The target is an ECF-subfamily RNA polymerase sigma-70 factor from Rhodospirillales.

Target sequence: MKLGSGGGTPDGKLLDGIAKGDRDAFTAFYQRHNRALFAFLVKLVRERELAEEVLSETMLEVWRQAGRFEGKSSVTTWLFSIGHHKAVSRLRKKREVALDDDVAAAIEDQAPGPDSIAAGQGMSRLLQGLMEKLSLDHREILHLAYFQEFSVQEIADTLDLPENTVKTRMFYARQKLKGMLEAAGVKGASV

Starting nanobody sequence: QVQLVESGGALVQPGGSLRLSCAASGFTFILADMRWYRQAPGKEREWVAGIGVLGGRKKYEDSVKGRFTISRDDARNTVYLQMNSLKPEDTAVYYCAKLPDESGSEEVDYWGQGTQVTVSS

Backbone model:
């Protein structure tokens, strides 16, 4: 029953509707989640057009698989898990092509210039640029922690990892970022 | 060597505003989760607001939502708490706090010395 819950309908009830072919439930689900999911996907794949494709594929999978949601994790975690899997598949394919391409290697050698470290907005751009240089495993875990506000348990569920592995990987990702910031001239003291 | 130095506490009338600052040093500030706490006379220290990396994860205790705004300036290693529509119940010593580098920890790693905010007519 959905009395008084039009804008606040629980995700689980939306999925039940989707499983029964309710297009209004699908639209509501898409509207609620598309921005956060897109933000995750675009940070992961680093290309707007590809992120849009993965978003569409993810939402199609939700439409097809809504009846298979077992409630063992939150709907948001389940949704992001589907999106993550599809993004990783696309990145794996893209990386295989790039292994034969010297241009890709040249792009990876870019270092931030003095302007990017001299201002407050420059500091944010510097950090985000350095995060792009991290391995996929480190990028995904830091994005979920920093931008999606996932708990360690939610990250573990999304990435299908043990919680201790999430904690350890997060620690090493942060240590790598710290080293990159120091190499770019940020010493951990006030500016 | 972690230092957190709060400033900006003052005596103000109800309905007034204050901006608190917390100058941080001794750690990689841009990667730290930072929080504000307060302790009213005769009460336990309580969480007020928090802010994460890149200004994400802004969260507020229910009684201050809509009145207080937390922000950070990563170039100056400073966290701010803008307090509007102050009430006598907001009277407290306000503390800046740094959380541990470990993900998921809610225990405070380091405390500042505090700055007194007094709201009275």
């Amino acid at each position: 029953m959905k009395l008084g819950s039009g804008g606040g309908t629980p995700d689980g009830k939306l999925l039940d509707g989707i499983a029964k072919g309710d297009r209004d439930a699908f639209t509501a689900f898409y509207q609620r989640h598309n921005r956060a999911l897109f933000a995750f996907l675009v940070k992961l794949v680093r290309e707007r057009e590809l992120a849009e494709e993965v978003l569409s594929e993810t939402m199609l999978e939700v439409w097809r698989q809504a009846g298979r949601f077992e409630g063992k994790s939150s709907v948001t975690t389940w949704l992001f898990s589907i999106g993550h899997h599809k993004a990783v598949s696309r990145l794996r394919k893209k990386r295989e092509v790039a292994l034969d391409d010297d241009v890709a290697a040249a792009i990876e050698d870019q270092a931030p210039g003095p302007d990017s470290i001299a201002a407050g907005q420059g500091m944010s751009r510097l950090l985000q640029g350095l995060m792009e240089k991290l391995s996929l495993d480190h990028r995904e875990i830091l994005h979920l922690a920093y931008f999606q506000e996932f708990s360690v348990q939610e990250i573990a569920d999304t990435l299908d990892l043990p919680e201790n592995t999430v904690k350890t990987r997060m620690f090493y990702a942060r240590q790598k970022l710290k080293g990159m910031l120091e190499a770019a001239g940020v010493k951990g003291a006030s500016v | 060597q972690v230092q957190l130095v709060e400033s900006g506490g003052a005596l103000v009338q109800p309905g007034g505003s204050l901006r608190l600052s917390c100058a941080a040093s001794g750690f990689t500030f841009i990667l730290a989760d930072m929080r504000w706490y307060r302790q009213a006379p005769g009460k336990e220290r309580e969480w007020v607001a928090g802010i994460g990396v890149l200004g994400g994860r802004k969260k507020y205790e229910d009684s201050v939502k809509g009145r207080f705004t937390i922000s950070r300036d990563d170039a100056r290693n400073t966290v701010y708490l803008q307090m509007n529509s102050l009430k006598p119940e907001d009277t407290a010593v306000y503390y800046c706090a740094k959380l541990p580098d470990e993900s998921g920890s809610e225990e405070v790693d380091y405390w500042g010395q505090g700055t007194q905010v007094t709201v009275s007519s």

All structures and binding effects are computed, and none has been tested experimentally.

The binder mutant p.Leu31Met+p.Ser103Tyr is predicted to strengthen binding and becomes the baseline. In CDR3, Ser103 packs only against target Met170, whereas the larger Tyr103 also reaches Ala145, Tyr146 and Val152 and hydrogen-bonds to the backbone of Ala145 and Phe150. In CDR1, Met31 trades packing on target Leu127 for Arg174. This comparison alone cannot separate the two effects.

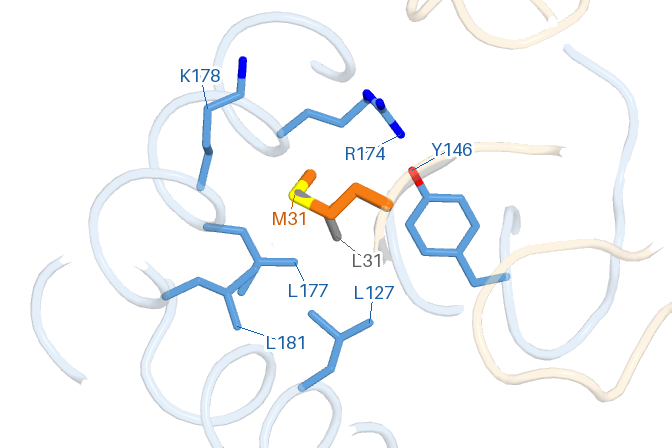
Binder p.Leu31Met, old side chain gray and new orange, with target residues including Leu127 and Arg174 in blue. Each close-up shows one of several predicted models, with close polar atoms joined by dashes; the text follows the consensus of the predictions, so the two can differ.

Predicted affinity after p.Phe27Leu+p.Thr28Glu is greatly reduced. In the baseline, binder Phe27 shares a backbone hydrogen bond with target Ala189, and binder Thr28 rests against target Lys178. The mutant cannot be placed reliably on the target, so its contacts offer no explanation.

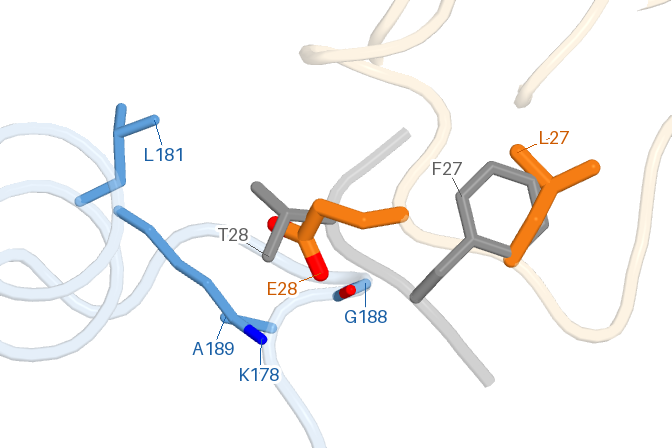
Binder p.Phe27Leu+p.Thr28Glu near target Lys178, Leu181, Gly188 and Ala189.

Bearing p.Met31Leu, the binder is expected to bind more strongly, and this reversion is kept. Leu31 regains target Leu127 while holding Leu177, Lys178 and Leu181, suggesting that a branched side chain fits this leucine-rich surface better. The new baseline differs from the start only by Tyr103, which therefore accounts for the earlier gain.

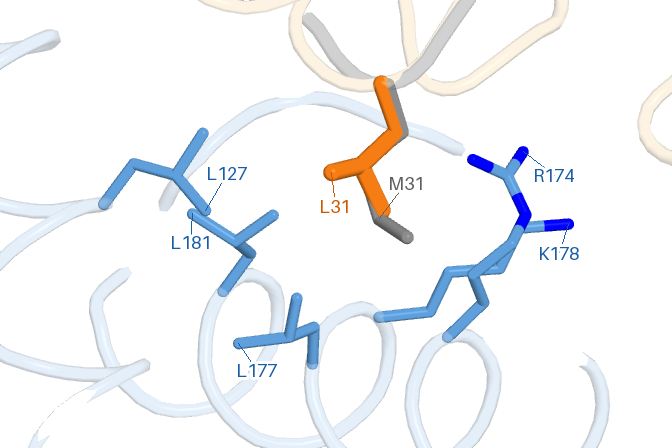
Binder p.Met31Leu among target Leu127, Leu177, Lys178 and Leu181.

With p.Phe27Tyr+p.Leu54Thr, the modelled binder falls far below the baseline. CDR2 Leu54 lies against target Ser124, Leu127, Gln128 and Phe147, but the shorter Thr54 contacts only Tyr146 and Phe147. Binder Leu31 also loses target Leu127. Binder position 27 remains peripheral, making lost leucine packing the likelier cause.

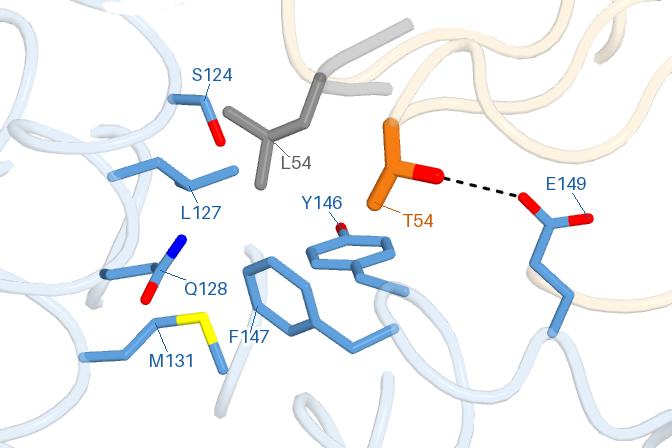
Binder p.Leu54Thr near target Ser124, Leu127, Gln128 and Phe147.

The model suggests that p.Arg57Gly+p.Tyr103Pro hinders recognition of the target. Binder Gly57 only grazes target Glu149, losing the packing and backbone hydrogen bond that arginine makes there. Binder Pro103 touches target Lys167 and Met170 but gives up Ala145, Phe150 and Val152. Binder Asp101 also loses its backbone bond to target Arg174, perhaps because proline reshapes CDR3.

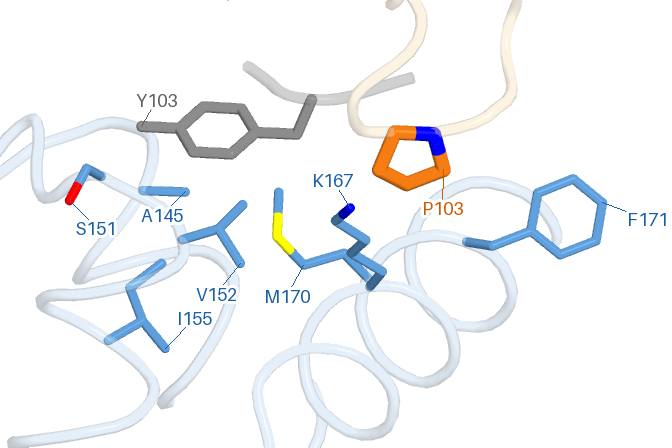
Binder p.Tyr103Pro near target Ala145, Val152, Lys167 and Met170.

The computed verdict on p.Ile30Thr is detrimental. CDR1 Ile30 spans target Met123, Leu127 and Leu181, while threonine keeps only Met123, and binder Leu31 loses target Leu127. A smaller, polar side chain apparently covers this hydrophobic patch poorly, and a new salt bridge from binder Lys59 to target Glu149 does not compensate.

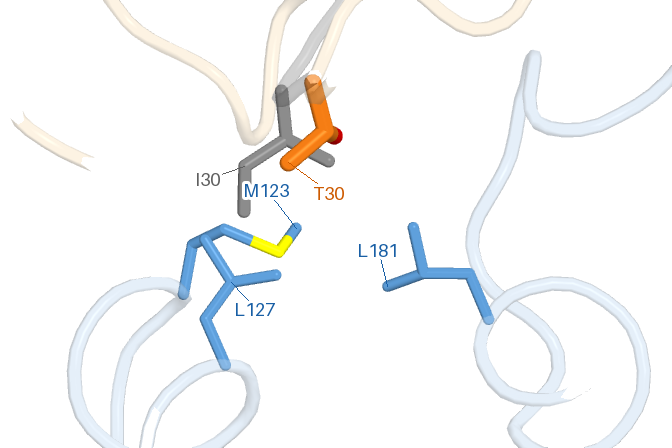
Binder p.Ile30Thr beside target Met123, Leu127 and Leu181.

The mutant p.Ile30Pro+p.Leu31Asp is expected to weaken binding severely. It replaces both CDR1 side chains that cover target Leu127 and Leu181, and no dependable binding geometry emerges. Proline may distort the loop, and aspartate would be costly to bury among leucines, but neither effect is isolated.

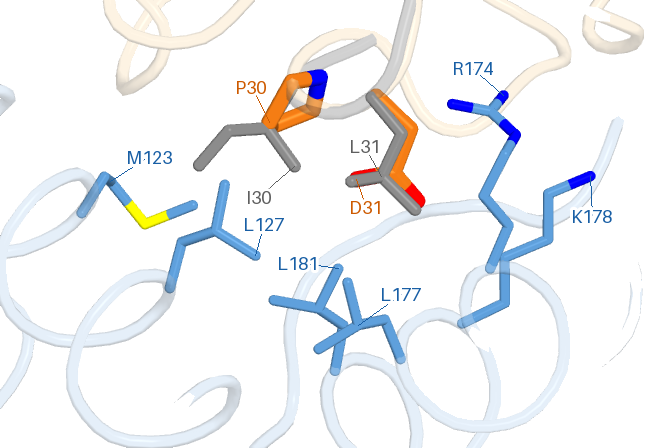
Binder p.Ile30Pro+p.Leu31Asp, overlaid on the baseline pose, near target Met123, Leu127 and Leu181.

After p.Gly26Pro+p.Tyr103Asn, computed affinity drops sharply, and the binder's placement is uncertain. Binder Gly26 only skims target residues 188 to 190, whereas binder Tyr103 packs against target Ala145, Val152 and Met170. Losing the aromatic ring is a plausible cause, as is stiffening CDR1.

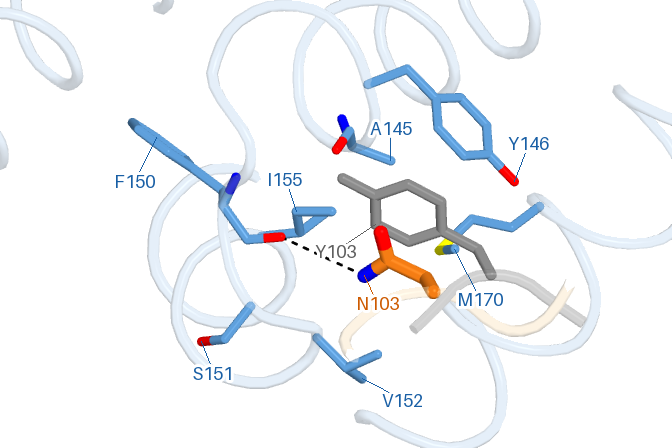
Binder p.Tyr103Asn near target Ala145, Phe150, Val152 and Met170.

Carrying p.Gly26Ser+p.Val53Trp, the binder is predicted to bind less strongly. Binder Ser26 stays marginal. CDR2 Val53 contacts only target Tyr146, while tryptophan hydrogen-bonds to it and also reaches Leu127, Leu142 and Leu177. However, binder Leu54 loses target Ser124, binder Arg57 its backbone bond to target Glu149, and binder Asp101 its salt bridge with target Lys178. The bulky ring may gain contacts at the expense of others.

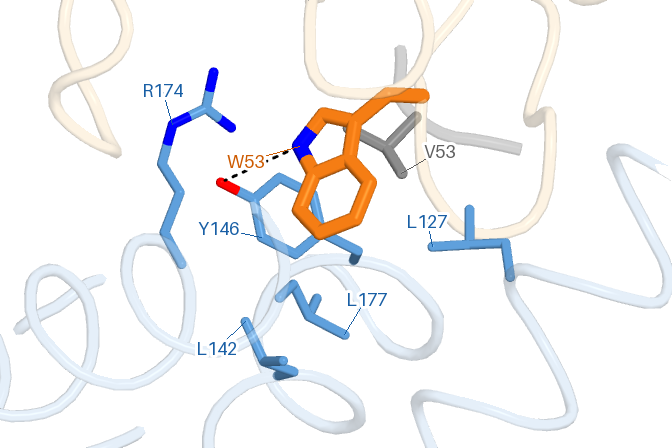
Binder p.Val53Trp among target Leu127, Leu142, Tyr146 and Leu177.

With p.Thr28Ile+p.Arg57Asn, the modelled binder performs much like the baseline, which is retained. Binder Ile28 packs against target Lys178 and Glu182, where threonine makes only glancing contacts nearby. Binder Asn57 preserves the packing and backbone hydrogen bond to target Glu149, so these contacts do not appear to need a positive charge.

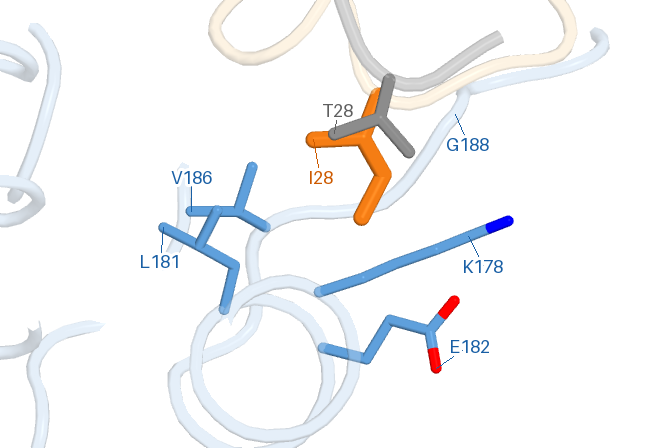
Binder p.Thr28Ile near target Lys178, Leu181 and Glu182.

Modelling indicates that p.Gly26Gln+p.Arg57Tyr impairs recognition. Binder Gln26 loses glycine's faint contacts with the target's C-terminal loop. Binder Tyr57 still lies against target Glu149 but lacks the backbone hydrogen bond. That bond survives with asparagine and disappears with glycine and tyrosine, which hints that it matters, although each mutant carries a second change.

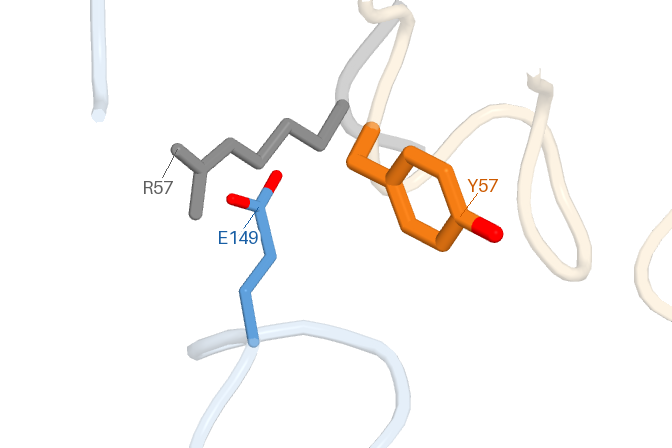
Binder p.Arg57Tyr beside target Glu149.

For p.Lys58Ile+p.Tyr103Phe, the predicted effect is beneficial, and both mutations enter the baseline. Lacking the hydroxyl, binder Phe103 forgoes the hydrogen bonds to the target backbone but adds target Ile155 to Ala145, Val152 and Met170. Binder Arg57 gains a bond to the backbone of target Phe150, while binder Ile30 loses target Leu181. The ring's nonpolar packing seems to matter more than the hydroxyl. Binder position 58 has no stable target contact before or after, though it could contribute indirectly.

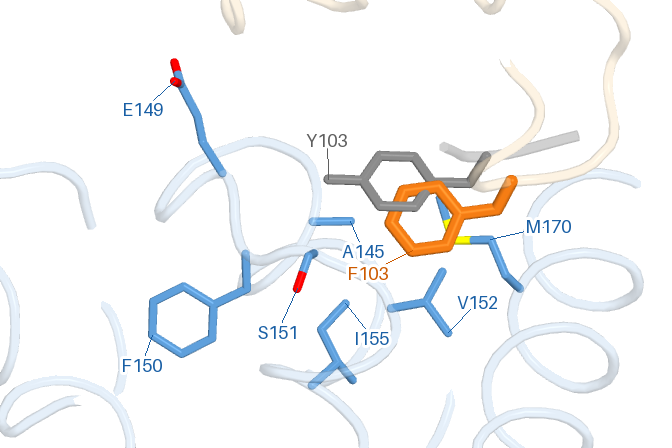
Binder p.Tyr103Phe among target Ala145, Val152, Ile155 and Met170.

The mutant p.Gly56Arg+p.Glu102Trp is predicted to weaken binding. Binder Gly56 brushes target Glu149, whereas arginine packs against Tyr146 and Phe147. Adjacent binder Arg57 loses its bonds to the backbone of target Glu149 and Phe150, possibly through crowding. Binder Trp102 makes no lasting contact in place of glutamate's slight touch on target Lys167.

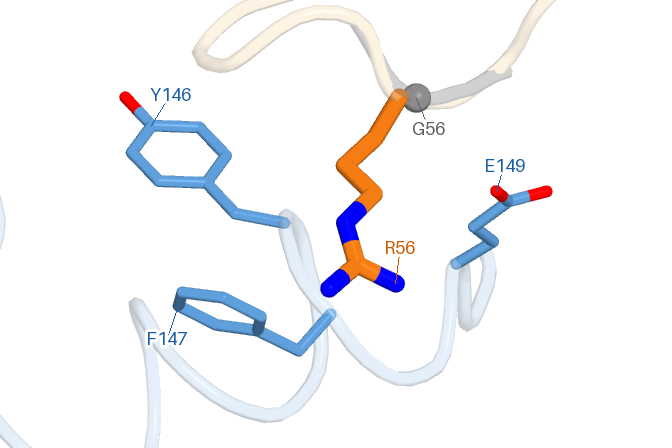
Binder p.Gly56Arg near target Tyr146, Phe147 and Glu149.

Modelled affinity after p.Phe27Tyr is essentially unchanged, and the baseline keeps Phe27. Either ring only skirts the target loop around Gly188, leaving the hydroxyl little to do. This points to Thr54 as the main liability in the earlier mutant that combines the two.

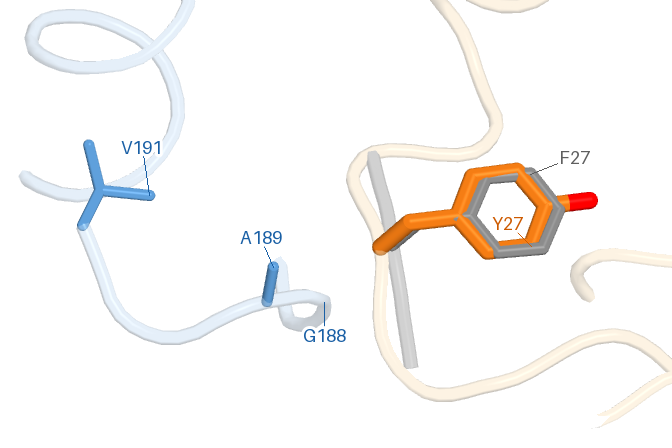
Binder p.Phe27Tyr beside target Gly188, Ala189 and Val191.

Bearing p.Phe27Trp+p.Gly104Glu, the binder is expected to bind less strongly. Binder Trp27 remains at the edge, by target Lys187. Binder Gly104 hardly meets target Val152, whereas glutamate bonds to its backbone and packs against it and Ser151. Meanwhile, binder Phe103 loses target Ile155, and binder Arg57 loses its bond to the backbone of target Glu149. The glutamate may displace the neighboring ring.

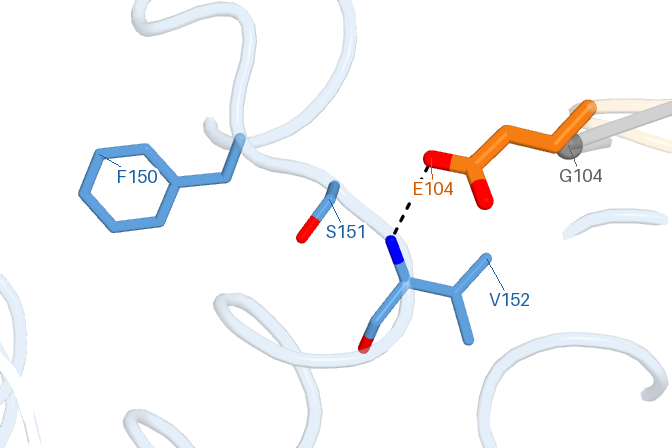
Binder p.Gly104Glu beside target Phe150, Ser151 and Val152.

With p.Phe27Tyr+p.Leu54Asn, the binder is computed to underperform the baseline by a wide margin. Binder Asn54 hydrogen-bonds to target Ser124 and retains Phe147, but loses leucine's packing on Leu127 and Gln128. Binder Leu31 also loses target Leu127. Since Tyr27 alone is neutral, the polar replacement of Leu54 is the probable cause.

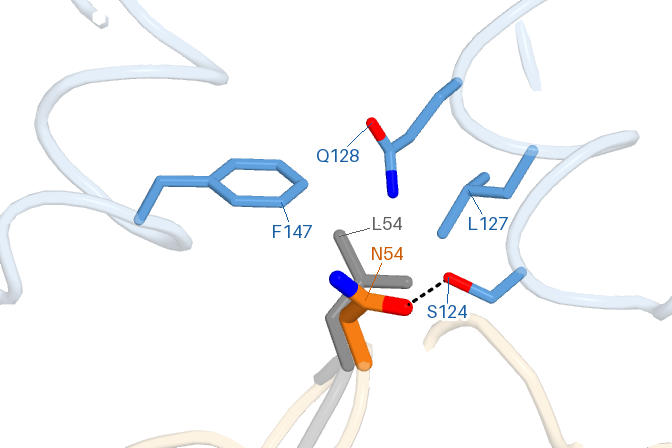
Binder p.Leu54Asn near target Ser124, Leu127, Gln128 and Phe147.

The model suggests that p.Leu54Asp+p.Phe103Ser greatly hinders recognition. Binder Asp54 keeps much of leucine's packing and hydrogen-bonds to target Ser124 and Gln128, but places a charge against Leu127 and Phe147. Binder Ser103 retains none of the ring's contacts, so either mutation could be responsible. As with threonine and asparagine at binder position 54, binder Leu31 loses target Leu127.

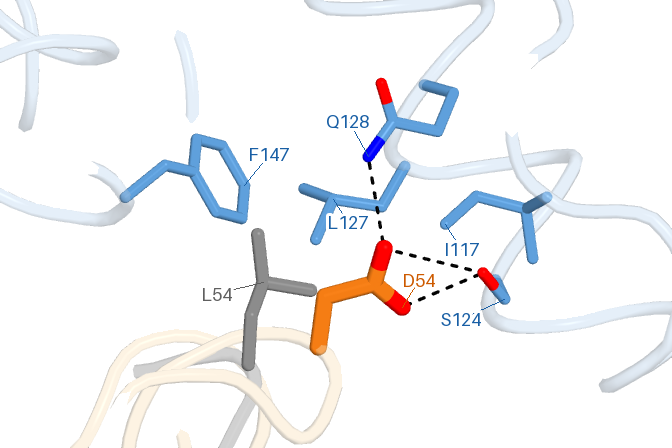
Binder p.Leu54Asp near target Ser124, Leu127, Gln128 and Phe147.

The best design overall carries p.Lys58Ile+p.Ser103Phe relative to the start and is predicted to bind far better than that design.

Final sequence: QVQLVESGGALVQPGGSLRLSCAASGFTFILADMRWYRQAPGKEREWVAGIGVLGGRIKYEDSVKGRFTISRDDARNTVYLQMNSLKPEDTAVYYCAKLPDEFGSEEVDYWGQGTQVTVSS

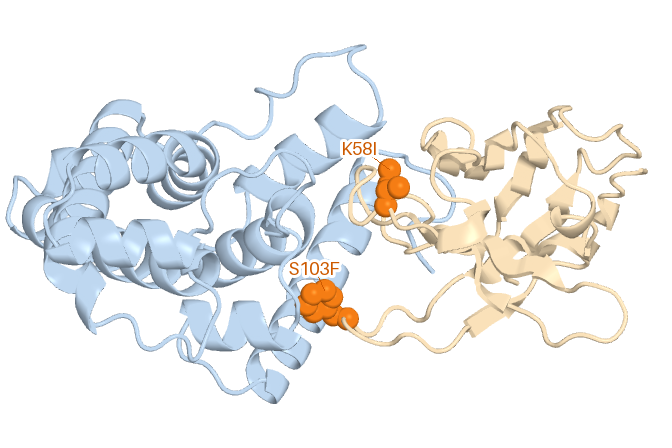
The whole complex, target pale blue and binder pale orange, with binder Ile58 and Phe103 as orange spheres.

For this target, the predictions favor hydrophobic coverage of two areas. Binder Ile30, Leu31 and Leu54 converge on target Leu127 and the surrounding helical surface, where branched aliphatic side chains do best, with the compact binder Val53 against target Tyr146. Binder position 103 favors an aromatic ring against target Ala145, Val152, Ile155 and Met170, with phenylalanine in the best design. Polar contacts complete the interface: binder Arg57 bonds to the target backbone around Glu149, with asparagine apparently tolerated, and binder Asp101 forms salt bridges with target Arg174 and Lys178.

The predictions disfavor polar or charged residues at binder positions 30, 31 and 54, and loss of the ring at 103. Mutants with added loop prolines, or with larger side chains at binder positions 53, 56 or 104, also fare worse, although those changes appear only alongside others. New contacts tend not to pay when they disturb the existing packing and hydrogen bonds.